# Nanobody variants against a diacetylchitobiose-specific IIB component

The target is the diacetylchitobiose-specific IIB component of a sugar phosphotransferase system from Eubacteriales, possibly a single domain of the protein. The site is a methionine-rich surface of helices and loops, bordered by charged residues.

Target sequence: MKIMFVCAGGMSTTMTAKKLEEVSKKNGVEMTVNAFGTSGYLRQLETEHYDVLLVAPQIRHRFDVIKDSCAKFEGLIVEKIPPNMYAPMEPMVKKLFDYIMEKVK

Starting nanobody (VHH) sequence: QVQLQESGGGLVQAGGSLRLSCAASERSFIPPAFGWYRQAPGKEREFVATIFLDGGTFDADSVKGRFTISRDNAKNTVYLQMNSLKPEDTAVYYCAAAVLRKDLYKDYWGQGTQVTVSS

Structure prediction before any mutation:
Amino acid sequence: MKIMFVCAGGMSTTMTAKKLEEVSKKNGVEMTVNAFGTSGYLRQLETEHYDVLLVAPQIRHRFDVIKDSCAKFEGLIVEKIPPNMYAPMEPMVKKLFDYIMEKVK
Amino acid sequence: QVQLQESGGGLVQAGGSLRLSCAASERSFIPPAFGWYRQAPGKEREFVATIFLDGGTFDADSVKGRFTISRDNAKNTVYLQMNSLKPEDTAVYYCAAAVLRKDLYKDYWGQGTQVTVSS
């Protein structure tokens, strides 16, 4: 399963992405989690397949624009990360994992 | 080995303020992230706020505009300034830290401090 974070950058995104890969592996799911900024993510979607795109809470004001820009990518699930799940501690990242798995059913 | 100790909890009337502190037992412990969490009776532990070494902060919607997280790296201490307190803020508040090891992040948790907001 391939996950894209769309974010503003920084330590919060790097730590959360790495922690999510660890937690998903512990729960029997292989996730590759890659992060991109708002200026580069569309180019990446055109060149590689992704299953889920997650909008980081820092840029949630851009969610509608991002979702509209992604409408052409068939099968791509686009969601925003709830603010209370965007912390790099394992209990919160476990909630983020469960959230993703519920969305992909 | 490294231990986190919260302080500053107590009883306060609605509308009041409290400042929580959390100190790490070792001065050399400078984690990439500190955070505050809380657990009310009969509820799951919930996220309150996180602060990163790069100065980034992130708050839960329920406390935005009322709570401010900060850190003092020289003292290896994280703070939570809680203003405009409501009875709904009554909980045990936990300090936490996340540390990146070579291949894994490790979480550290404090023992908790009680905050009680009376109407």

All structures and outcomes here are computed, and none has been tested experimentally. Numbering runs sequentially along each chain and follows no antibody scheme.

In the starting model, the binder's CDR1 and CDR2 gather around target Met11 and Met15, while CDR3 reaches target Lys18, Lys19 and Glu22. Framework and CDR3 residues share the target stretch from Ala87 to Met92, and binder Glu44 and Asp61 form salt bridges with target Lys95 and Arg60, respectively. Each design is built from and compared with the parent, meaning the best design so far.

## 1. Gly56Asn and Tyr105Leu

With Gly56Asn in CDR2 and Tyr105Leu in CDR3, the design outperforms the start in silico and becomes the parent. Binder position 56 has no stable target contact before or after. Tyr105 lies against target Met15, Lys18, Lys19 and Glu22, with backbone hydrogen bonds to Lys19 and Glu22, whereas leucine keeps only the packing against Glu22. Binder Phe58 also picks up target Ser12. These contacts do not readily explain the gain, and neither mutation can be credited alone.

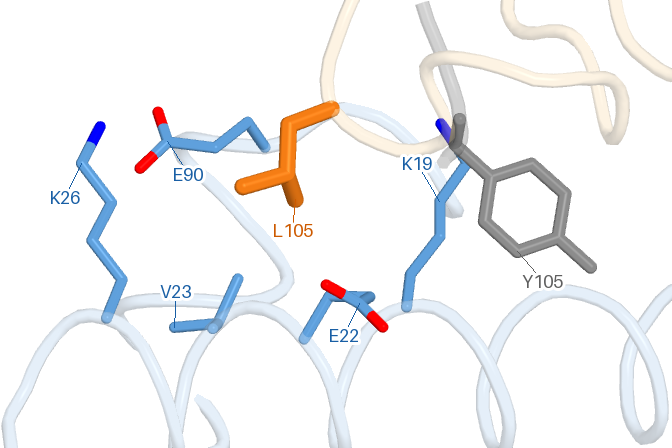
Tyr105Leu near target Lys19 and Glu22, with the old binder overlaid on the new pose, the old side chain gray, the new one orange and target residues blue. Each close-up shows one of several predicted models, with close polar atoms joined by dashes; the description keeps to bonds found in a majority of the models.

## 2. Thr50Tyr and Ala98Tyr

The pairing of Thr50Tyr in CDR2 and Ala98Tyr in CDR3 is strongly disfavored by the calculation. In the parent, Thr50 grazes target Ala87 and Pro88, and Ala98 sits against target Pro88 and Met89. The variant cannot be placed reliably. Tyrosine at either position might crowd this target loop.

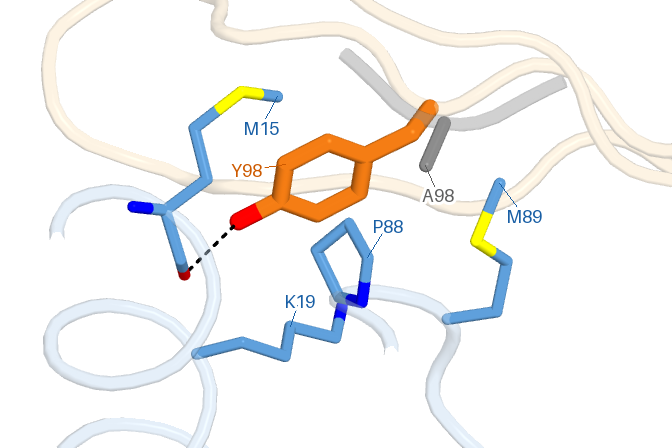
Ala98Tyr beside target Met15, Lys19, Pro88 and Met89.

## 3. Phe52Arg

Phe52Arg in CDR2 underperforms badly in silico. The phenylalanine nestles among target Met11, Ser12, Met15 and Pro88, linking a helix to the neighboring loop. With arginine, no dependable binding geometry emerges, plausibly because a charged group is costly to bury in this largely nonpolar patch.

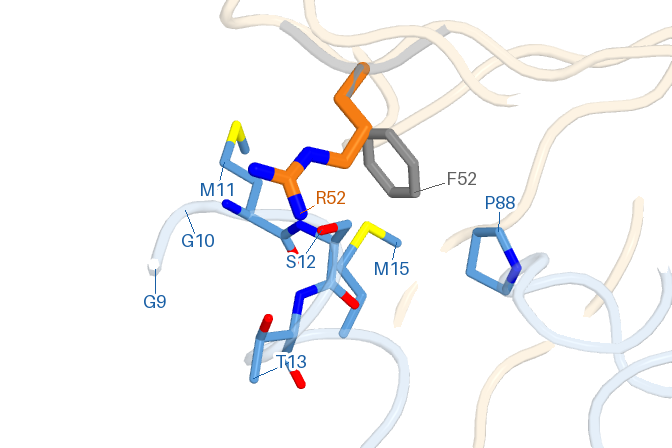
Phe52Arg overlaid on the parent's pose, among target Met11, Ser12, Met15 and Pro88.

## 4. Thr50Phe

Thr50Phe performs about as well as the parent and is not carried forward. Where threonine only skims the target loop, the ring rests against its Ala87, Pro88 and Met89. There appears to be room for an aromatic side chain here, although the added contact brings no clear advantage.

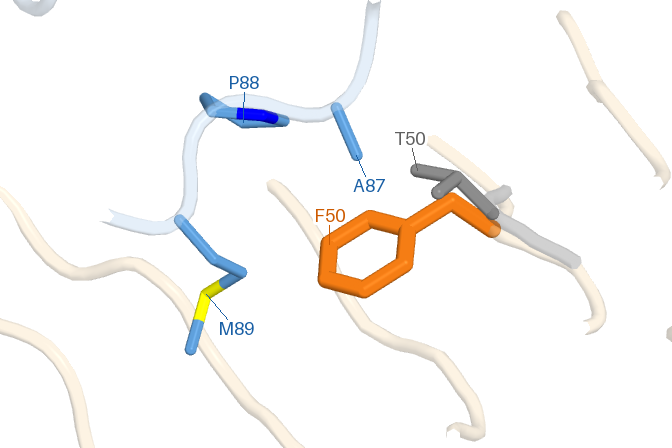
Thr50Phe with target Ala87, Pro88 and Met89.

## 5. Ala98Leu

Ala98Leu on its own is heavily disfavored by the calculation. Alanine's methyl group meets target Pro88 and Met89, while the leucine variant has no trustworthy placement. Since both side chains are nonpolar, size is the likely problem, a reading consistent with the tyrosine in design 2.

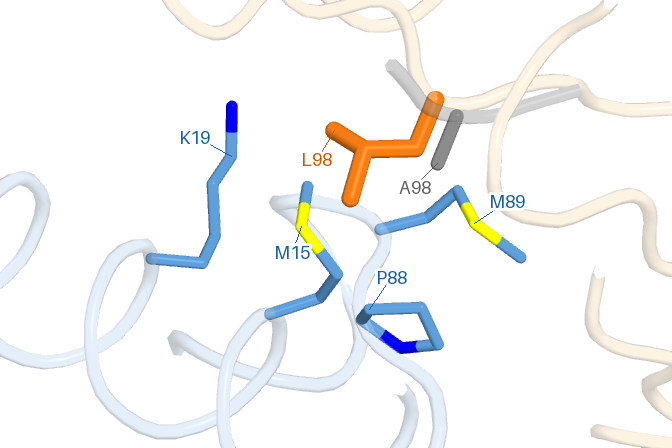
Ala98Leu near target Met15, Lys19, Pro88 and Met89.

## 6. Leu53Gln and Asp107Thr

Together, Leu53Gln in CDR2 and Asp107Thr in CDR3 underperform the parent by a wide margin in silico. Binder Leu53 touches target Met11. Binder Asp107 forms a salt bridge with target Lys19, lies against Met89 and Glu90, and hydrogen-bonds to the Glu90 backbone. The variant's position is uncertain, and the loss of either the nonpolar contact or the charge pair could be responsible.

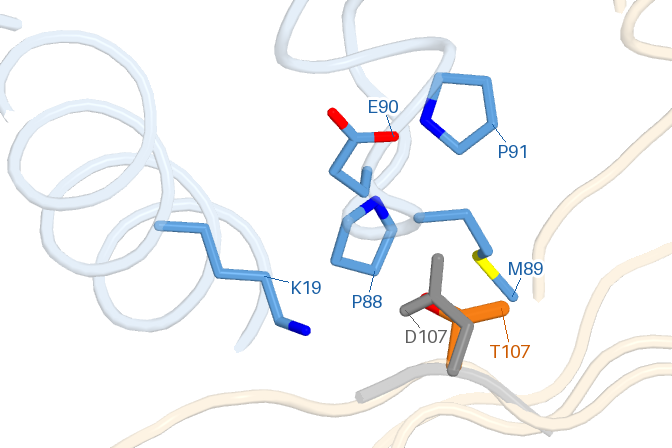
Asp107Thr superimposed on the parent's pose, with target Lys19, Met89 and Glu90.

## 7. Phe58Gln

Phe58Gln in CDR2 is neither favored nor disfavored, so the parent stays. The binder's ring contacts target Ser12, Gln58 and Tyr86. Glutamine remains against Tyr86 and hydrogen-bonds to Ser12, which suggests that a polar interaction can offset some lost packing here.

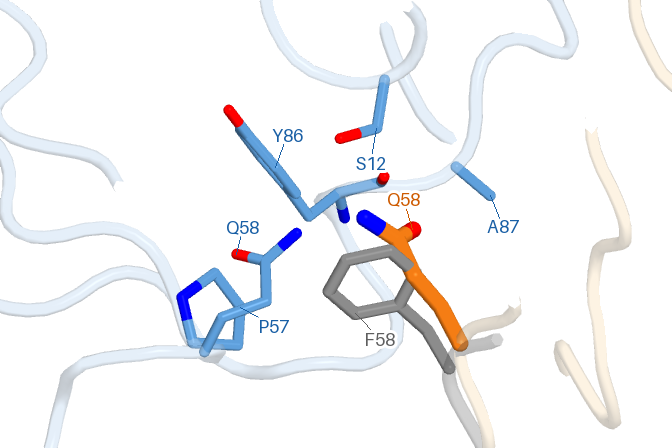
Binder Phe58Gln beside target Ser12, Gln58 and Tyr86.

## 8. Thr50Val and Phe58Arg

Combining Thr50Val and Phe58Arg gives a design that the calculation sharply disfavors. The parent has Thr50 lightly touching target Ala87 and Pro88, and Phe58 against target Ser12, Gln58 and Tyr86. No reliable complex is predicted for the variant. Arginine's charge is a reasonable suspect, but valine also removes a hydroxyl group, and neither mutation is tested alone.

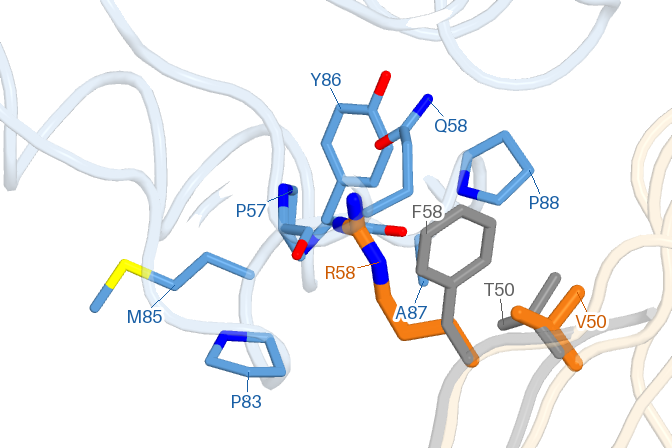
Phe58Arg and Thr50Val overlaid on the parent's pose, near target Gln58, Tyr86, Ala87 and Pro88.

## 9. Pro32Leu and Phe58Asn

Pro32Leu in CDR1 and Phe58Asn in CDR2 are jointly favored by the calculation, and both enter the parent. Leucine keeps proline's contact with target Met15 and extends to Met11, a natural match of nonpolar side chains. Asparagine trades the ring's packing for hydrogen bonds to the target backbone at Pro83 and Tyr86. Either change, or both, could supply the gain.

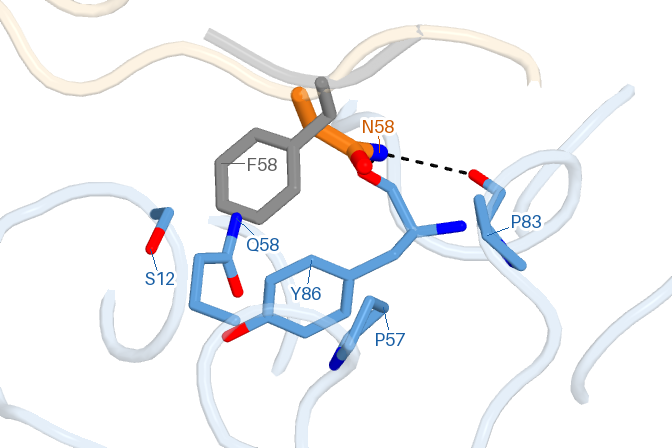
Phe58Asn with target Ser12, Gln58, Pro83 and Tyr86.

## 10. Asp103Trp

Asp103Trp in CDR3 greatly underperforms the new parent in silico. The aspartate residue makes a backbone hydrogen bond with target Lys18, and the tryptophan variant cannot be positioned with confidence. Such a bond need not depend on the side chain, so tryptophan's bulk or the loss of negative charge near the lysine may be the cause.

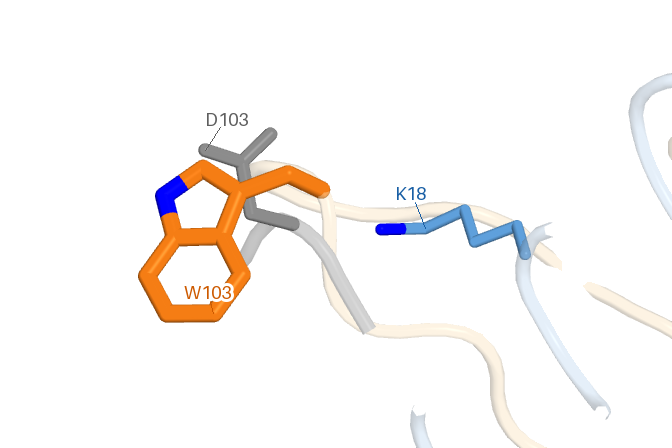
Asp103Trp laid over the parent's pose beside target Lys18.

## 11. Leu104Ile

With Leu104Ile in CDR3, the design comes out level with the parent, which keeps its leucine. Both isomers lean against target Glu22, so this contact seems indifferent to where the side chain branches.

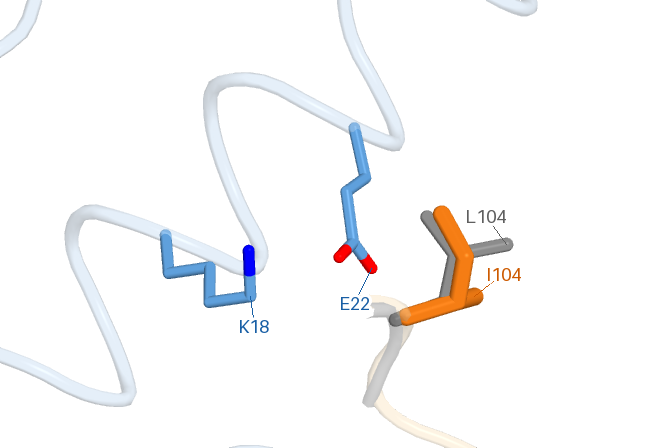
Leu104Ile next to target Lys18 and Glu22.

## 12. Asn58Met

Asn58Met makes little difference in the calculation and is not retained. Methionine gives up the hydrogen bonds to the backbone of target Pro83 and Tyr86 and rests against Tyr86 instead. As in design 7, polar and nonpolar contacts appear able to substitute for each other here.

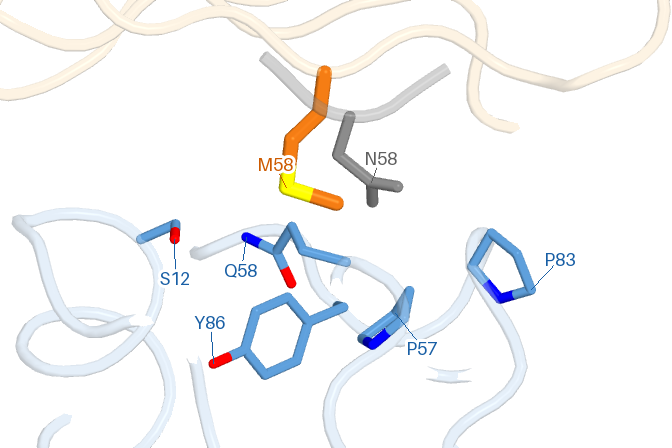
Asn58Met near target Pro57, Pro83 and Tyr86.

## 13. Phe52His and Asp103Ala

The design carrying Phe52His and Asp103Ala is strongly disfavored by the calculation. Histidine still touches target Ser12 and Pro88 but loses Met11 and Met15, and binder Phe47 parts from target Ala87. Binder Ala103 preserves the backbone hydrogen bond with target Lys18. Poorer coverage of the methionines by a smaller, more polar ring is a plausible cause, though removing the aspartate's charge may also matter.

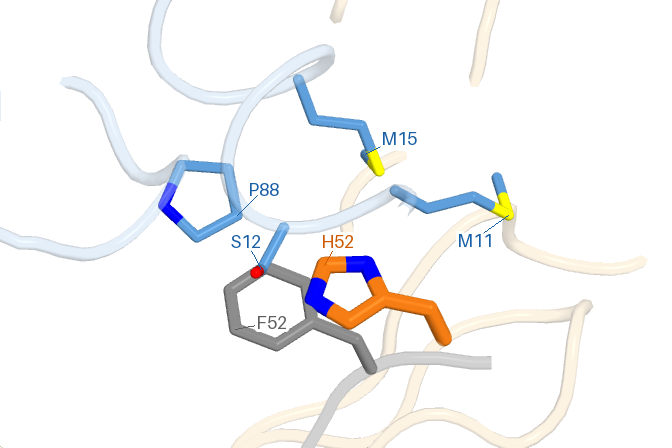
Phe52His among target Met11, Ser12, Met15 and Pro88.

## 14. Phe52Met and Leu100Gln

Phe52Met, paired with Leu100Gln in CDR3, underperforms severely in silico. Methionine reaches the same target residues as phenylalanine, and glutamine turns a glancing contact with target Lys18 into a hydrogen bond. Elsewhere, binder Glu44 loses its salt bridge to target Lys95, and binder Ala98 loses target Pro88. The contacts at the mutated positions do not explain so large a drop.

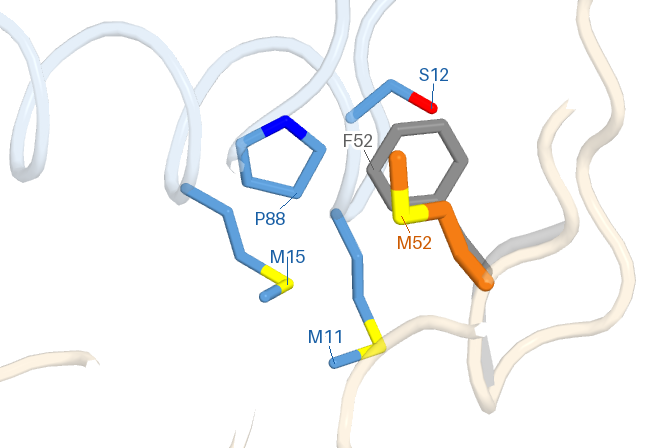
Phe52Met with target Met11, Ser12, Met15 and Pro88.

## 15. Leu32Tyr and Leu104Gln

Leu32Tyr with Leu104Gln roughly matches the parent, and neither is kept. Tyrosine holds target Met15 but not Met11, while glutamine only brushes target Glu22. Binder Ala33 shifts from target Met15 to Pro88, and binder Asn58 gains packing against target Pro83. Binder Glu44 and Phe52 lose target Lys95 and Met11, respectively. The Glu44 salt bridge therefore looks dispensable, at least in this setting.

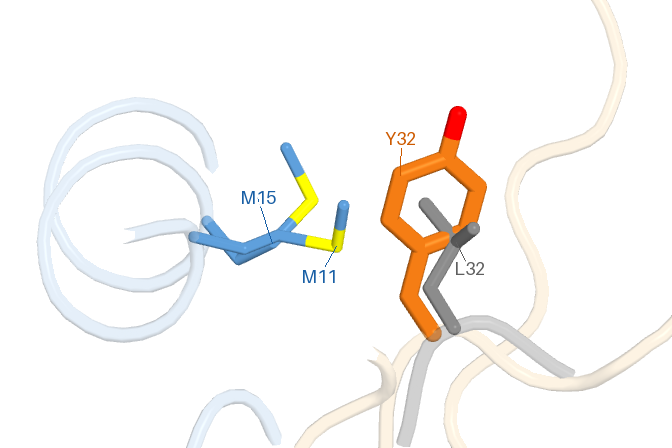
Leu32Tyr beside target Met11 and Met15.

## 16. Leu32Tyr and Ala98Leu

When Leu32Tyr comes with Ala98Leu, the calculation disfavors the design by a large margin. The parent's Leu32 covers target Met11 and Met15, and its Ala98 meets target Pro88. The variant yields no credible arrangement on the target. Ala98Leu is the likelier cause, given its effect alone in design 5 and the tolerance of Tyr32 in design 15.

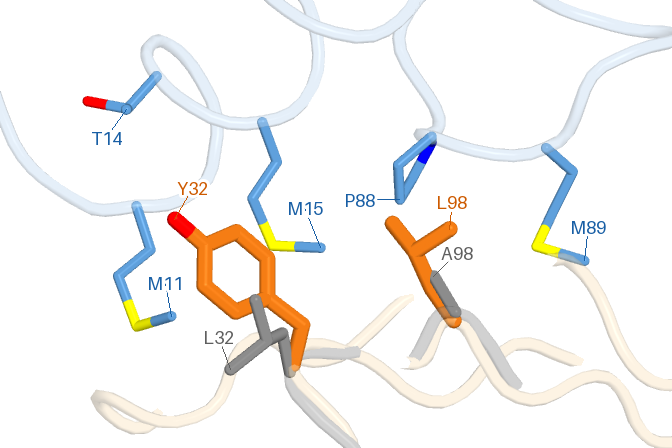
Ala98Leu and Leu32Tyr superimposed on the parent's pose, with target Met11, Met15, Pro88 and Met89.

## 17. Phe52Arg and Asp54Ser

The CDR2 mutations Phe52Arg and Asp54Ser together underperform markedly in silico. In the parent, Phe52 occupies the patch between target Met11, Met15 and Pro88, while Asp54 touches target Met11 and hydrogen-bonds to its backbone. The variant's placement is unresolved. Arginine alone has a similarly large effect in design 3, so little can be concluded about serine.

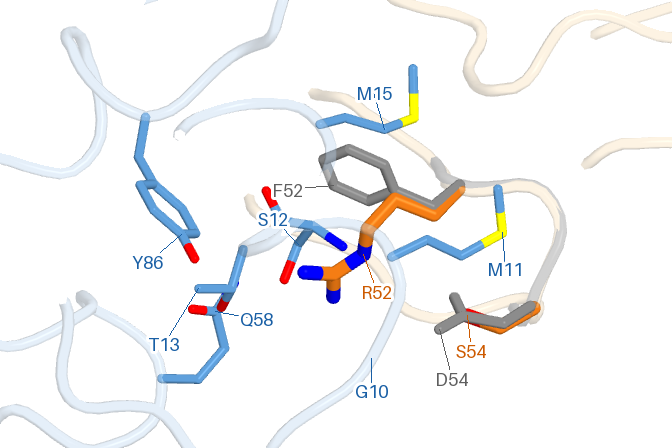
Phe52Arg and Asp54Ser overlaid on the parent's pose, near target Met11, Ser12 and Met15.

## 18. Asn58Trp

Asn58Trp outperforms the parent in silico and is carried forward. Asparagine's hydrogen bonds to the target backbone give way to packing across target Pro57, Gln58, Pro83 and Tyr86. Binder Thr50 settles against target Pro88, while binder Phe47 and Ala98 lose target Pro83 and Pro88, respectively. The broad indole ring probably helps by spanning proline and tyrosine surfaces that smaller side chains cover less fully.

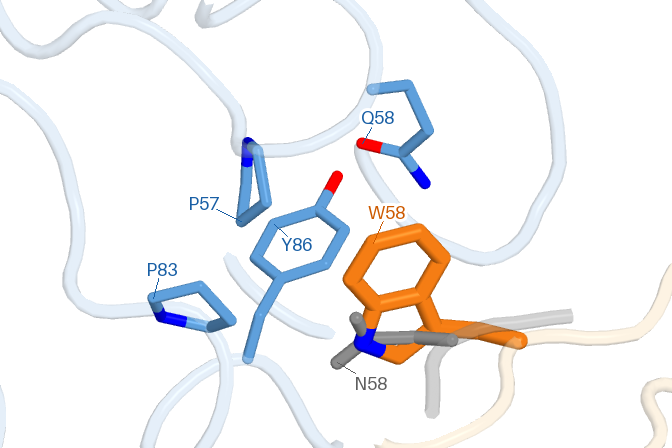
Binder Asn58Trp among target Pro57, Gln58, Pro83 and Tyr86.

## 19. Pro31Val and Trp58Phe

Pro31Val in CDR1 plus Trp58Phe is disfavored by the calculation, leaving the parent unchanged. Binder position 31 makes no persistent target contact in either form. Phenylalanine touches target Ser12 and Gln58 but gives up Pro57, Pro83 and Tyr86. Binder Thr50 also loses target Pro88, while binder Ala98 gains target Met89. The smaller ring may explain the decline, although replacing the proline could alter the shape of CDR1.

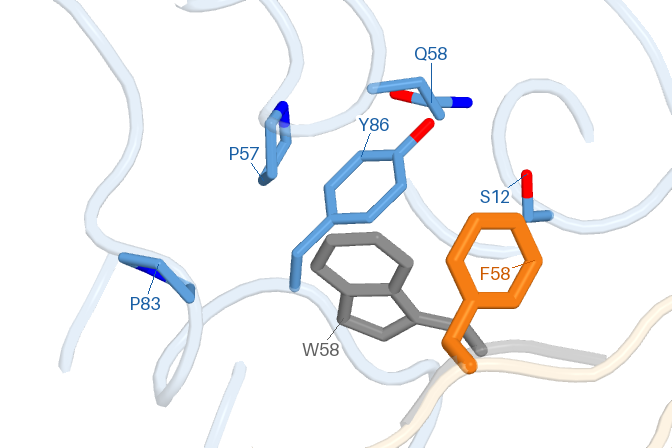
Binder Trp58Phe with target Ser12, Pro57, Gln58, Pro83 and Tyr86.

## The final design and what the target wants

Design 18 is the best overall and far outperforms the start in silico. Relative to the start, it carries Pro32Leu, Gly56Asn, Phe58Trp and Tyr105Leu, and its interface is predicted with confidence.

Final sequence: QVQLQESGGGLVQAGGSLRLSCAASERSFIPLAFGWYRQAPGKEREFVATIFLDGNTWDADSVKGRFTISRDNAKNTVYLQMNSLKPEDTAVYYCAAAVLRKDLLKDYWGQGTQVTVSS

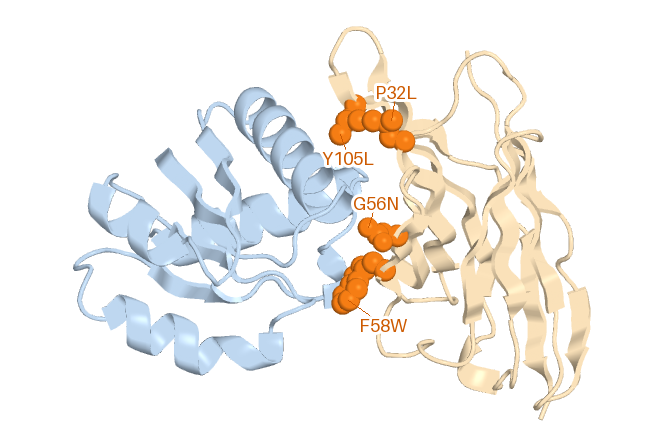
The whole final complex, with the target pale blue, the binder pale orange and side chains that differ from the start shown as orange spheres.

The predictions favor nonpolar cover for target Met11 and Met15, supplied by binder Leu32, Ala33, Phe52 and Leu53. Phe52 is worth preserving: every design replacing it fares much worse, although only arginine is tested alone. At binder position 58, several uncharged side chains are tolerated, but the preferred one is tryptophan, reaching from target Pro57 to Tyr86.

Along the target stretch from Ala87 to Met92, the modelled interface uses the binder's framework aromatics Tyr37, Phe47 and Trp109. Nearby, the calculation favors keeping binder Ala98 small, whereas binder position 50 accepts phenylalanine without benefit.

Around this nonpolar center, the favored design pairs binder Asp103 with target Lys18 and binder Asp107 with target Lys19, while binder Asp54 hydrogen-bonds to the backbone of target Met11. The separate value of these interactions is unresolved, so keeping the aspartates is the cautious choice. The predictions argue most clearly against arginine at binder position 52, added bulk at 98 and tryptophan at 103.